Tuning a nanobody against an archaeal AsnC-type protein

The target is an HTH AsnC-type domain-containing protein from Candidatus Thorarchaeota.

Target sequence: MAKKHRPVAADEIDLKILEMLQEDSKLGIQTIAERIGKGISTVHARVKSLEDRGFIKKWCAILNPELLDRSTLALIFVTIRYRVPGKDEILSQKQFCEEISKHPFVQEVFVLGGQYDVFLKVRTKDTAEMNRFITEFLRELPAVDRTLTMFVMDSYLESLALGHLSGTP

Starting nanobody, numbered sequentially rather than by an antibody scheme: ELQLVESGGGLVQAGGSLTVSCAASGRSISDYIMGWSRQAPGKERELVAVINPYGNEDYADTVKGRFTISRDNAKNTLYLQMNSLKPEDTAMYYCAALDFRNSDKSYWGQGTQVTVSG

This is the structural model for those sequences.
Amino acid sequence: MAKKHRPVAADEIDLKILEMLQEDSKLGIQTIAERIGKGISTVHARVKSLEDRGFIKKWCAILNPELLDRSTLALIFVTIRYRVPGKDEILSQKQFCEEISKHPFVQEVFVLGGQYDVFLKVRTKDTAEMNRFITEFLRELPAVDRTLTMFVMDSYLESLALGHLSGTP
Amino acid sequence: ELQLVESGGGLVQAGGSLTVSCAASGRSISDYIMGWSRQAPGKERELVAVINPYGNEDYADTVKGRFTISRDNAKNTLYLQMNSLKPEDTAMYYCAALDFRNSDKSYWGQGTQVTVSG
Repeated sequence: MAKKHRPVAADEIDLKILEMLQEDSKLGIQTIAERIGKGISTVHARVKSLEDRGFIKKWCAILNPELLDRSTLALIFVTIRYRVPGKDEILSQKQFCEEISKHPFVQEVFVLGGQYDVFLKVRTKDTAEMNRFITEFLRELPAVDRTLTMFVMDSYLESLALGHLSGTP
Repeated sequence: ELQLVESGGGLVQAGGSLTVSCAASGRSISDYIMGWSRQAPGKERELVAVINPYGNEDYADTVKGRFTISRDNAKNTLYLQMNSLKPEDTAMYYCAALDFRNSDKSYWGQGTQVTVSG
């Protein structure tokens, strides 16, 4: 039985390819090869291998939300109610997080340690739609105790990039 | 496996106080949401107090202000301090735990009886 997953870390060539692809994934194999000083066939094989080994999770476009009628961004902190009144079941954040992750307005869901239990990044058309999301959906979920909403007034950077992959900084 | 054993139950007069304990073994409780459930005669079981790993507490309205949940991670023990006890608090008290990160499995003790007379 062939093993798909390799535990071996990416080497310097792989890391240089990943750095370039995460900044512009439309770069052609030839352009990448020229920039790193390697053959086209080498880079092609390396990209295939990086995909097969799971270093590249997926290929997708990053969309402009303002041009797509998603101009309102909020960061929402949630405290979780760990019990249901009248029940003997301990609730946890897992079921809430799995459910909220399916909502099309929600971009990020993180479990936190400390005062708040869950962080949400949410985009909507406008503040009215955000208020409806919060009051008519989020706060109606049985696990939600309290929410704190911080509307984002301006965005300077939103990125998934991993810096400093290749070489020593 | 996490194992839970309750103790400290007994007979107490109305208005009195009692502390029940839950000794845990096999795993540290520091990563668990811990709770106390109770079942009174003829009633369904009800979770009356919980505490998460960061110390956030939640109580049923019927015990709020009278019961205090606490944990001692060094002794791997959960406590419920019960004050101003009423006959309605008579129940079997169970210790419960749920893994904070892996919520698929909960753990229960066998219970300790608390009886409030008068």

Every structure and binding change described here is a computational prediction, not a measurement.

The first candidate is V50L, at a CDR2 valine that rests against target Y82. Binding is predicted to be diminished, so the starting design remains the parent. The variant cannot be placed reliably, but leucine may be too long for the space beside the tyrosine.

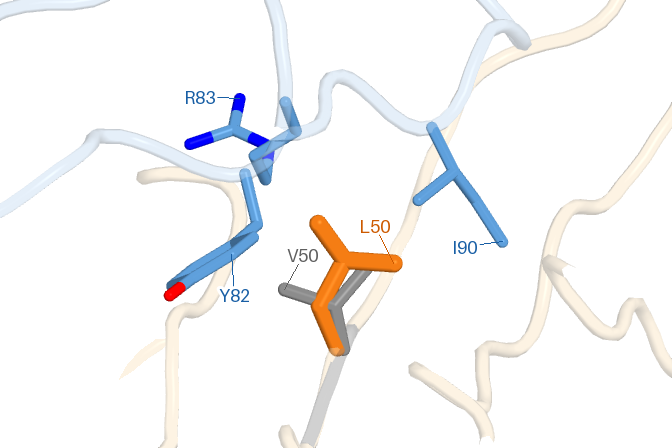
V50L overlaid on the parent's pose near target Y82, R83 and I90, with the old side chain gray, the new one orange and target residues blue. Each close-up shows one of several predicted models, with close polar atoms joined by dashes; some don't hold up in repeat predictions, and the text doesn't count them.

N52F/F100H/D104E alters residues that hydrogen-bond to target Y82, lie against target Q93 and form a salt bridge with target K94, respectively. The modelled result is a nanobody that probably binds less tightly, and the parent stays. Without a dependable structure, no single mutation can be blamed.

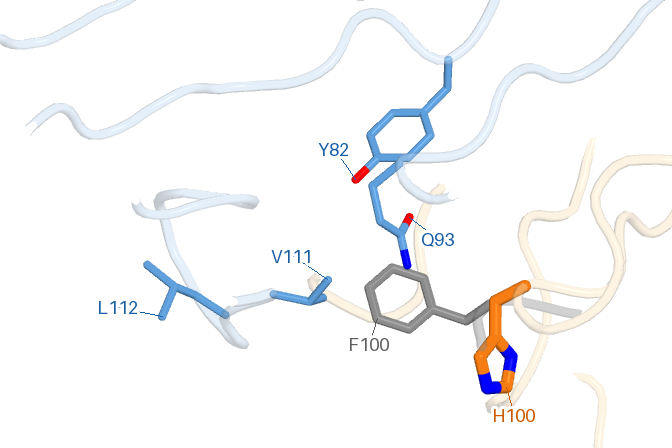
F100H overlaid on the parent's pose near target Y82, Q93, V111 and L112.

A97I enlarges a CDR3 alanine that just grazes target I90. It would seem to leave predicted affinity lower, and is dropped. The new contacts are uncertain, though a branched side chain may crowd the base of the loop.

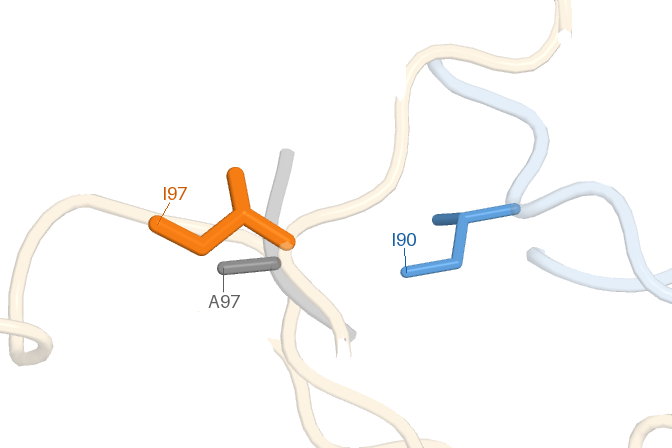
A97I overlaid on the parent's pose beside target I90.

L98R/S106Q changes a CDR3 leucine lying against target I90 and a serine with no lasting contact. Predicted binding is enhanced, and this becomes the parent. R98 keeps the I90 contact, hydrogen-bonds to its backbone and forms a salt bridge with target E89. Q106 bonds to the backbone of target D88 and I90. Long polar side chains plausibly suit this loop, which offers both acidic groups and exposed backbone.

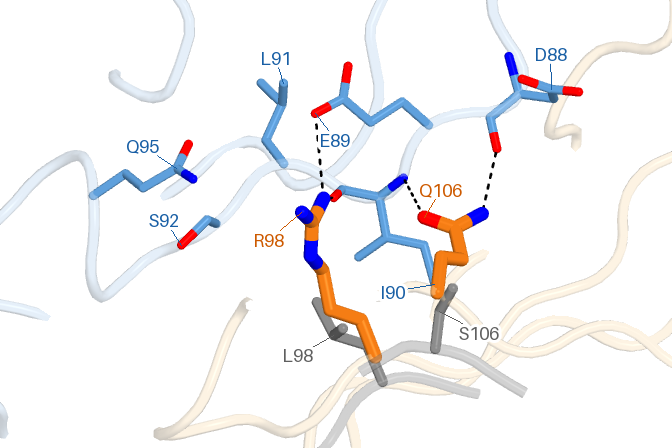
L98R/S106Q beside target D88, E89, I90 and S92.

I33W/D58Y/S103Y introduces three aromatics. In the parent, I33 touches target Y82 and I90, D58 pairs with target R83, and S103 hydrogen-bonds to target S92. The candidate is expected to bind far less tightly and is discarded. No trustworthy pose emerges, but crowding and removal of the acid facing R83 are both possible causes.

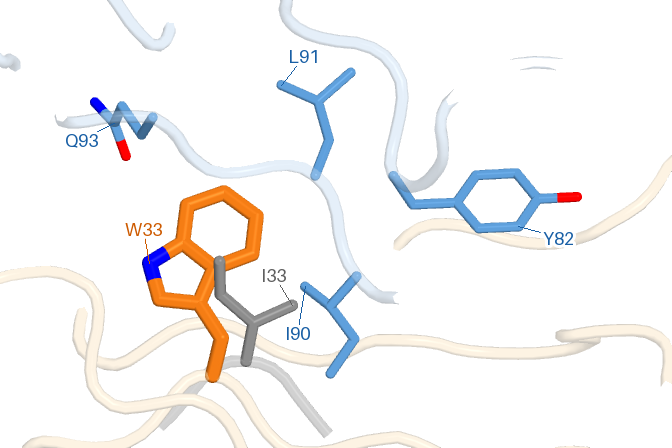
I33W near target Y82, I90, L91 and Q93.

R98K swaps the arginine that engages target E89 and I90 for another positive residue. Computed affinity seems to stay about where it was, so R98 is retained. Lysine makes the same salt bridge and backbone hydrogen bond, suggesting that either long cation will serve.

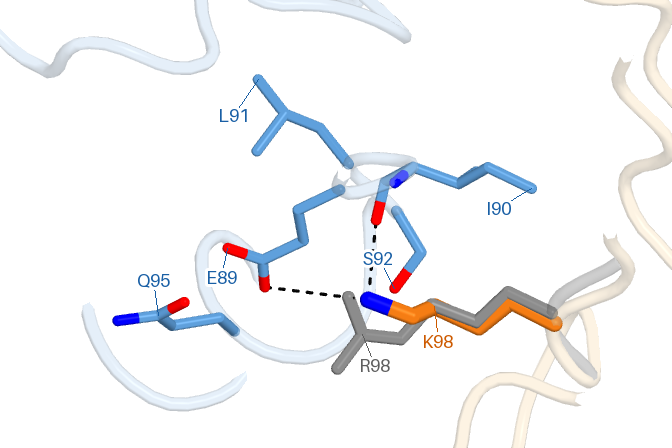
R98K beside target E89, I90 and S92.

Next comes Y59F/R101K/Q106R. Y59 bonds through its backbone to target R83, R101 brushes target K94, and Q106 holds the backbone of target D88 and I90. Modelled binding is essentially unaffected, and the parent stands. F59 keeps its backbone bond, which needs no hydroxyl, and K101 makes no lasting contact. R106 exchanges its backbone bonds for a salt bridge with target E89, perhaps an even trade.

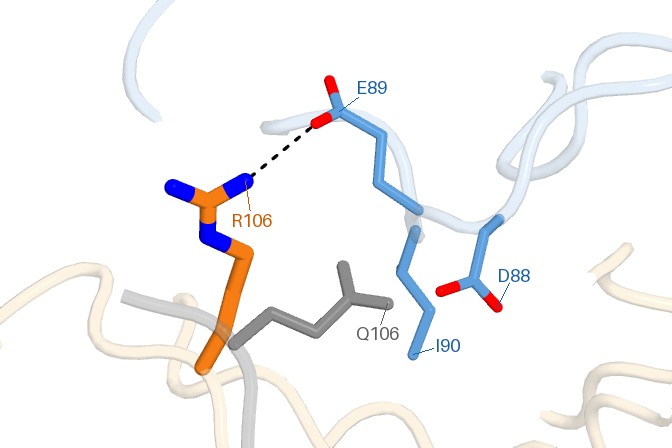
Q106R beside target D88, E89 and I90.

R98N puts a short, neutral amide in place of the arginine bonded to target E89 and I90. The nanobody is predicted to bind less tightly, so arginine stays. N98 still touches I90 but loses both the salt bridge and the backbone bond. Since lysine is tolerated, charge and reach appear to be what this position needs.

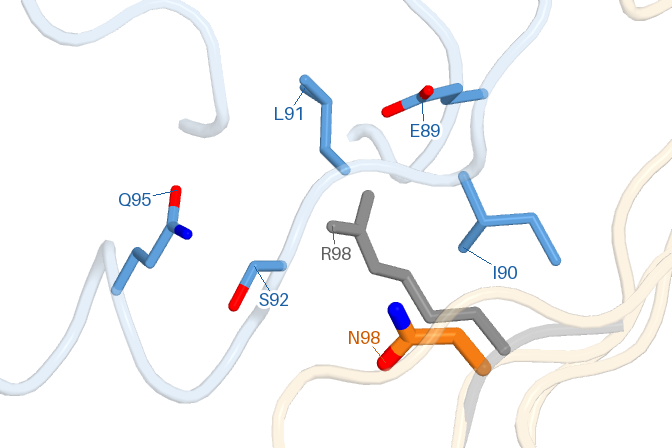
R98N beside target E89, I90 and S92.

V50W/N52F/D58W remodels CDR2, where V50 contacts target Y82 and R83, N52 hydrogen-bonds to target Y82 and D117, and D58 pairs with R83. Predicted affinity comes out far lower, and the set is rejected. The binding geometry is unresolved, but large rings may fit poorly here while also removing polar partners.

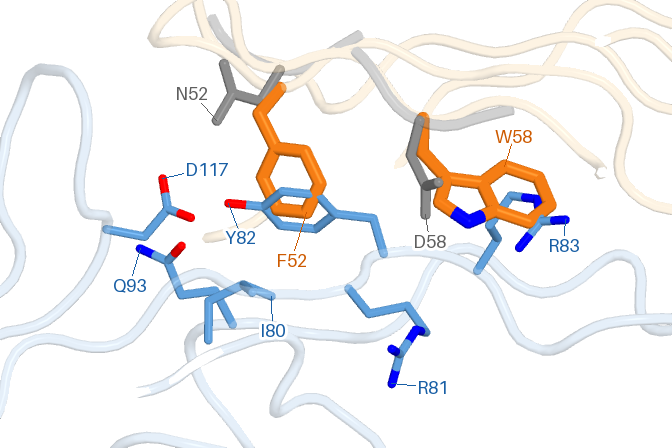
D58W and N52F overlaid on the parent's pose near target Y82, R83 and D117.

Y54R/S103G replaces a CDR2 tyrosine resting on target G113 and the CDR3 serine bonded to target S92. Computed binding is little affected, and neither mutation is adopted here. R54 bonds to the backbone of target Q115 and forms a salt bridge with target D117. Losses may offset this, as G103 gives up the S92 bond and binder R45 loses its salt bridge with target D88.

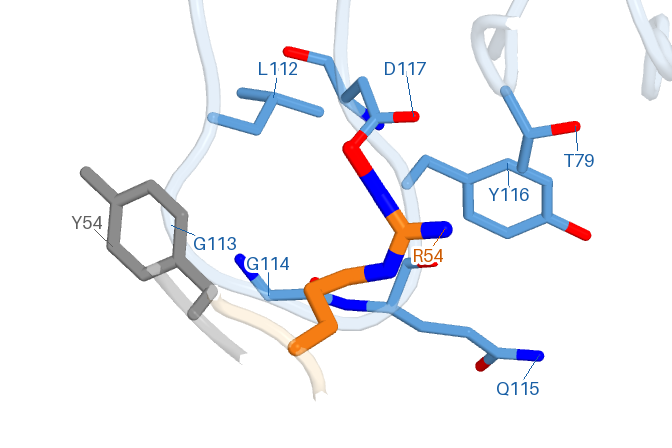
Y54R beside target G113, G114, Q115 and D117.

I33V trims one carbon from the CDR1 residue touching target Y82 and I90. In the model this probably leaves the nanobody binding more tightly, and it becomes the parent. Valine keeps both contacts, so they do not explain the gain. The smaller residue may let CDR3 settle differently, since binder N102 and D104 pick up contacts around target S92 and K94, although other hydrogen bonds disappear.

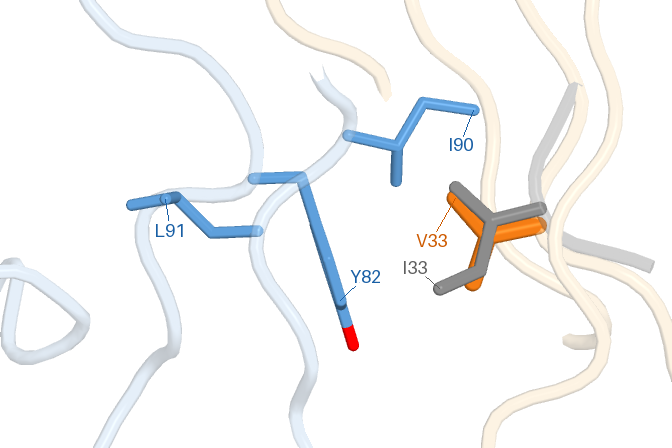
I33V beside target Y82, I90 and L91.

D99Q/F100Y/S103G changes three CDR3 residues, of which only F100 now has a steady partner, target Q93. It would seem to leave predicted affinity higher, and all three are carried forward. Y100 lies against target Q93 and V111 and hydrogen-bonds to target D117 and the L112 backbone. G103 bonds through its backbone to target S92, while Q99 has no lasting contact. The added tyrosine hydroxyl is an appealing explanation, but it is not tested alone.

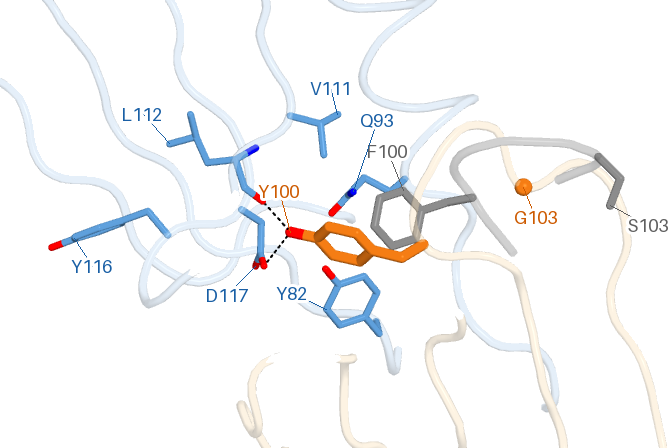
F100Y and S103G, with the previous binder overlaid on the new pose, near target Q93, V111, L112 and D117.

N56R lengthens a CDR2 residue that hydrogen-bonds to the backbone of target G114. Modelled binding is enhanced, making this the new parent. R56 lies against target T79, bonds to the backbone of target I80 and forms a salt bridge with target D117. Arginine likely suits the spot because it can reach these strand residues and complement the acid.

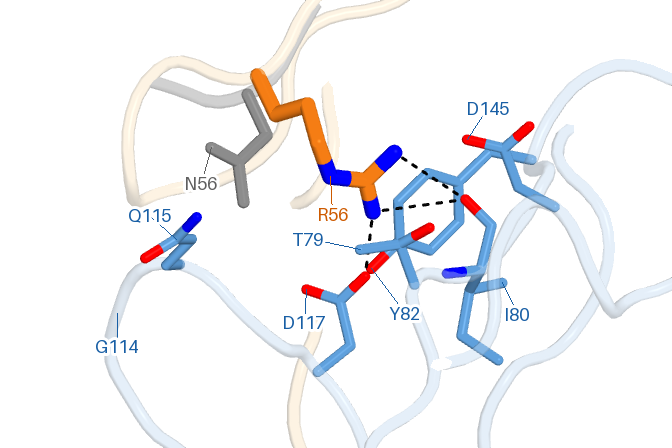
N56R beside target T79, I80, G114 and D117.

M34L/R56N/G103S removes that arginine and changes two marginal contacts, M34 near target I90 and G103, now only loosely touching target S92 and K94. The candidate is expected to bind less tightly and is set aside. L34 and S103 remain peripheral, while N56 makes none of the arginine's interactions. Given the result for N56R alone, its reversal is the likeliest cause.

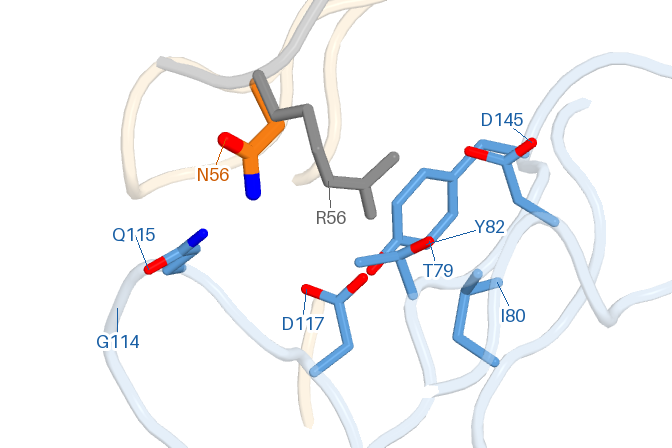
R56N beside target T79, I80, G114 and D117.

D58E/Y59F alters two partners of target R83, one held by a salt bridge and the other by a backbone bond. Computed affinity appears to remain roughly where it was, and the parent is kept. E58 bonds to the backbone of target Y82 and R83, F59 only skims R83, and binder E46 takes over the salt bridge. That rearrangement may compensate for what is lost.

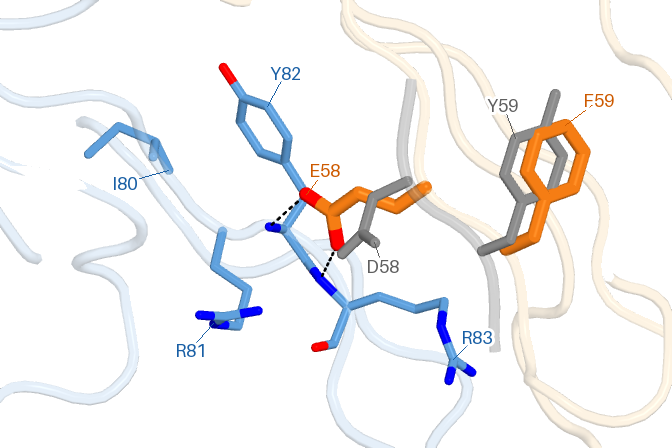
D58E/Y59F beside target R81, Y82 and R83.

N102Q adds a carbon to the CDR3 asparagine that touches and hydrogen-bonds to target K94. Predicted binding is diminished, so N102 stays. Glutamine finds no steady partner, and binder Y100 loses its hydrogen bonds to target Q93 and D117. With the amide preserved, the extra length seems to be what unsettles the loop.

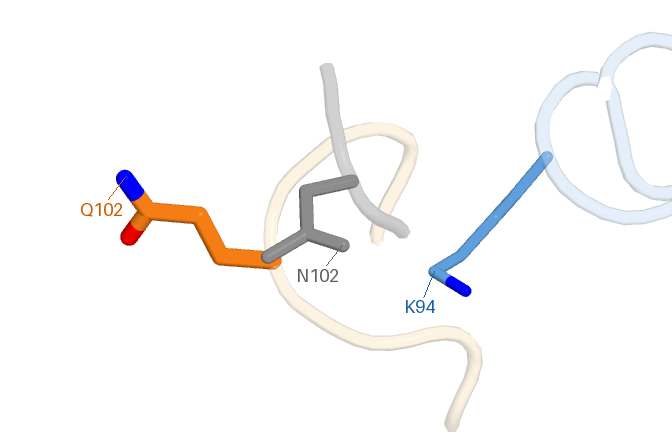
N102Q beside target K94.

N102E places an acid at the same position facing target K94. The nanobody is predicted to bind far less tightly, and the parent is unchanged. No salt bridge forms, as E102 has no lasting target contact, and binder Y100 again loses its backbone bond to target Q93. Glutamate probably shares glutamine's length problem, and an unpaired charge may add to the cost.

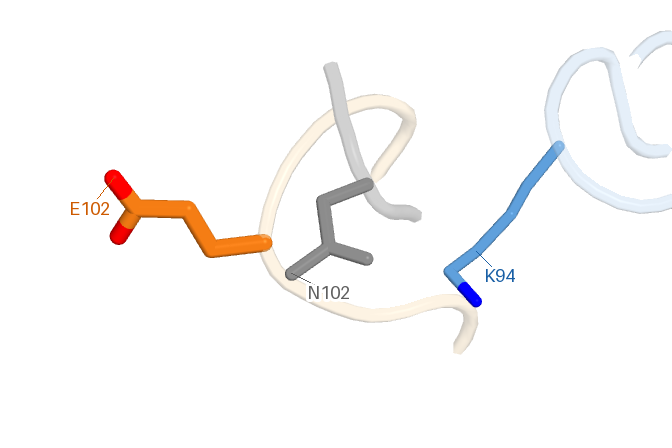
N102E beside target K94.

N52Y/Y54S changes an asparagine that touches target Y82 and bonds to target D117, along with the tyrosine covering target G113 and G114. It would seem to leave modelled affinity lower, and is not kept. Y52 bonds to the Y82 backbone, but S54 loses touch with the target, and binder R56 loses its hold on target T79, I80 and D117. Relocating the ring may displace this part of CDR2.

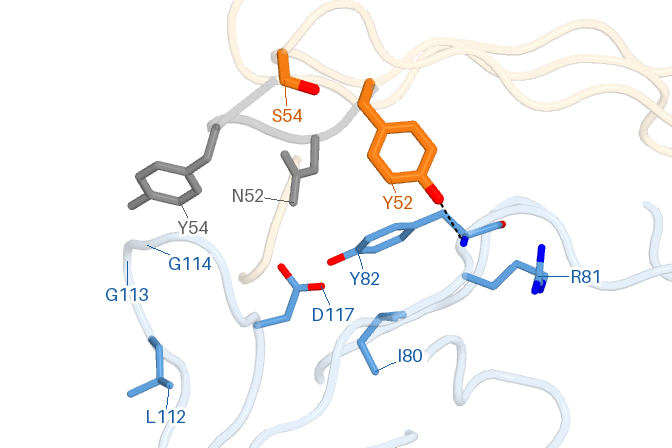
N52Y/Y54S near target Y82, G113, G114 and D117.

The best design overall carries I33V/N56R/L98R/D99Q/F100Y/S103G/S106Q. It has a confidently modelled interface and is predicted to be a far better binder than the starting nanobody.

Final sequence: ELQLVESGGGLVQAGGSLTVSCAASGRSISDYVMGWSRQAPGKERELVAVINPYGREDYADTVKGRFTISRDNAKNTLYLQMNSLKPEDTAMYYCAARQYRNGDKQYWGQGTQVTVSG

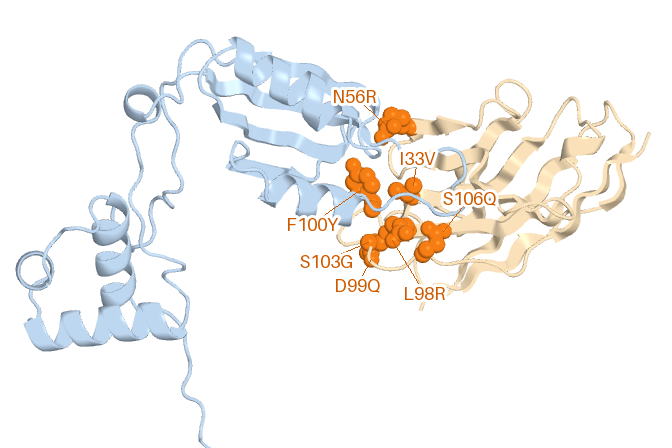
The whole final complex, with the target pale blue, the binder pale orange and side chains that differ from the start as orange spheres.

The predictions favor a binder with compact side chains around target Y82 and I90 and longer polar ones reaching the nearby acids. On the binder, that means valine at 33 and 50, asparagine at 52, arginine at 56 for target D117, and arginine or lysine at 98 for target E89. Binder Y100 and Q106 add hydrogen bonds to the target backbone, though each arrives with other mutations. Binder Y54 covers target G113 and G114, D58 and D104 pair with target R83 and K94, and framework residues S37, R45, L47 and W108 surround target D88.

The predictions disfavor a short, neutral residue at binder position 56 or 98, extra bulk at 50 or 97, and clusters of new aromatics across 33, 50, 52 and 58. They also favor keeping asparagine at 102, where even an acid facing the target's lysine is a poor substitute for a side chain that appears to fit.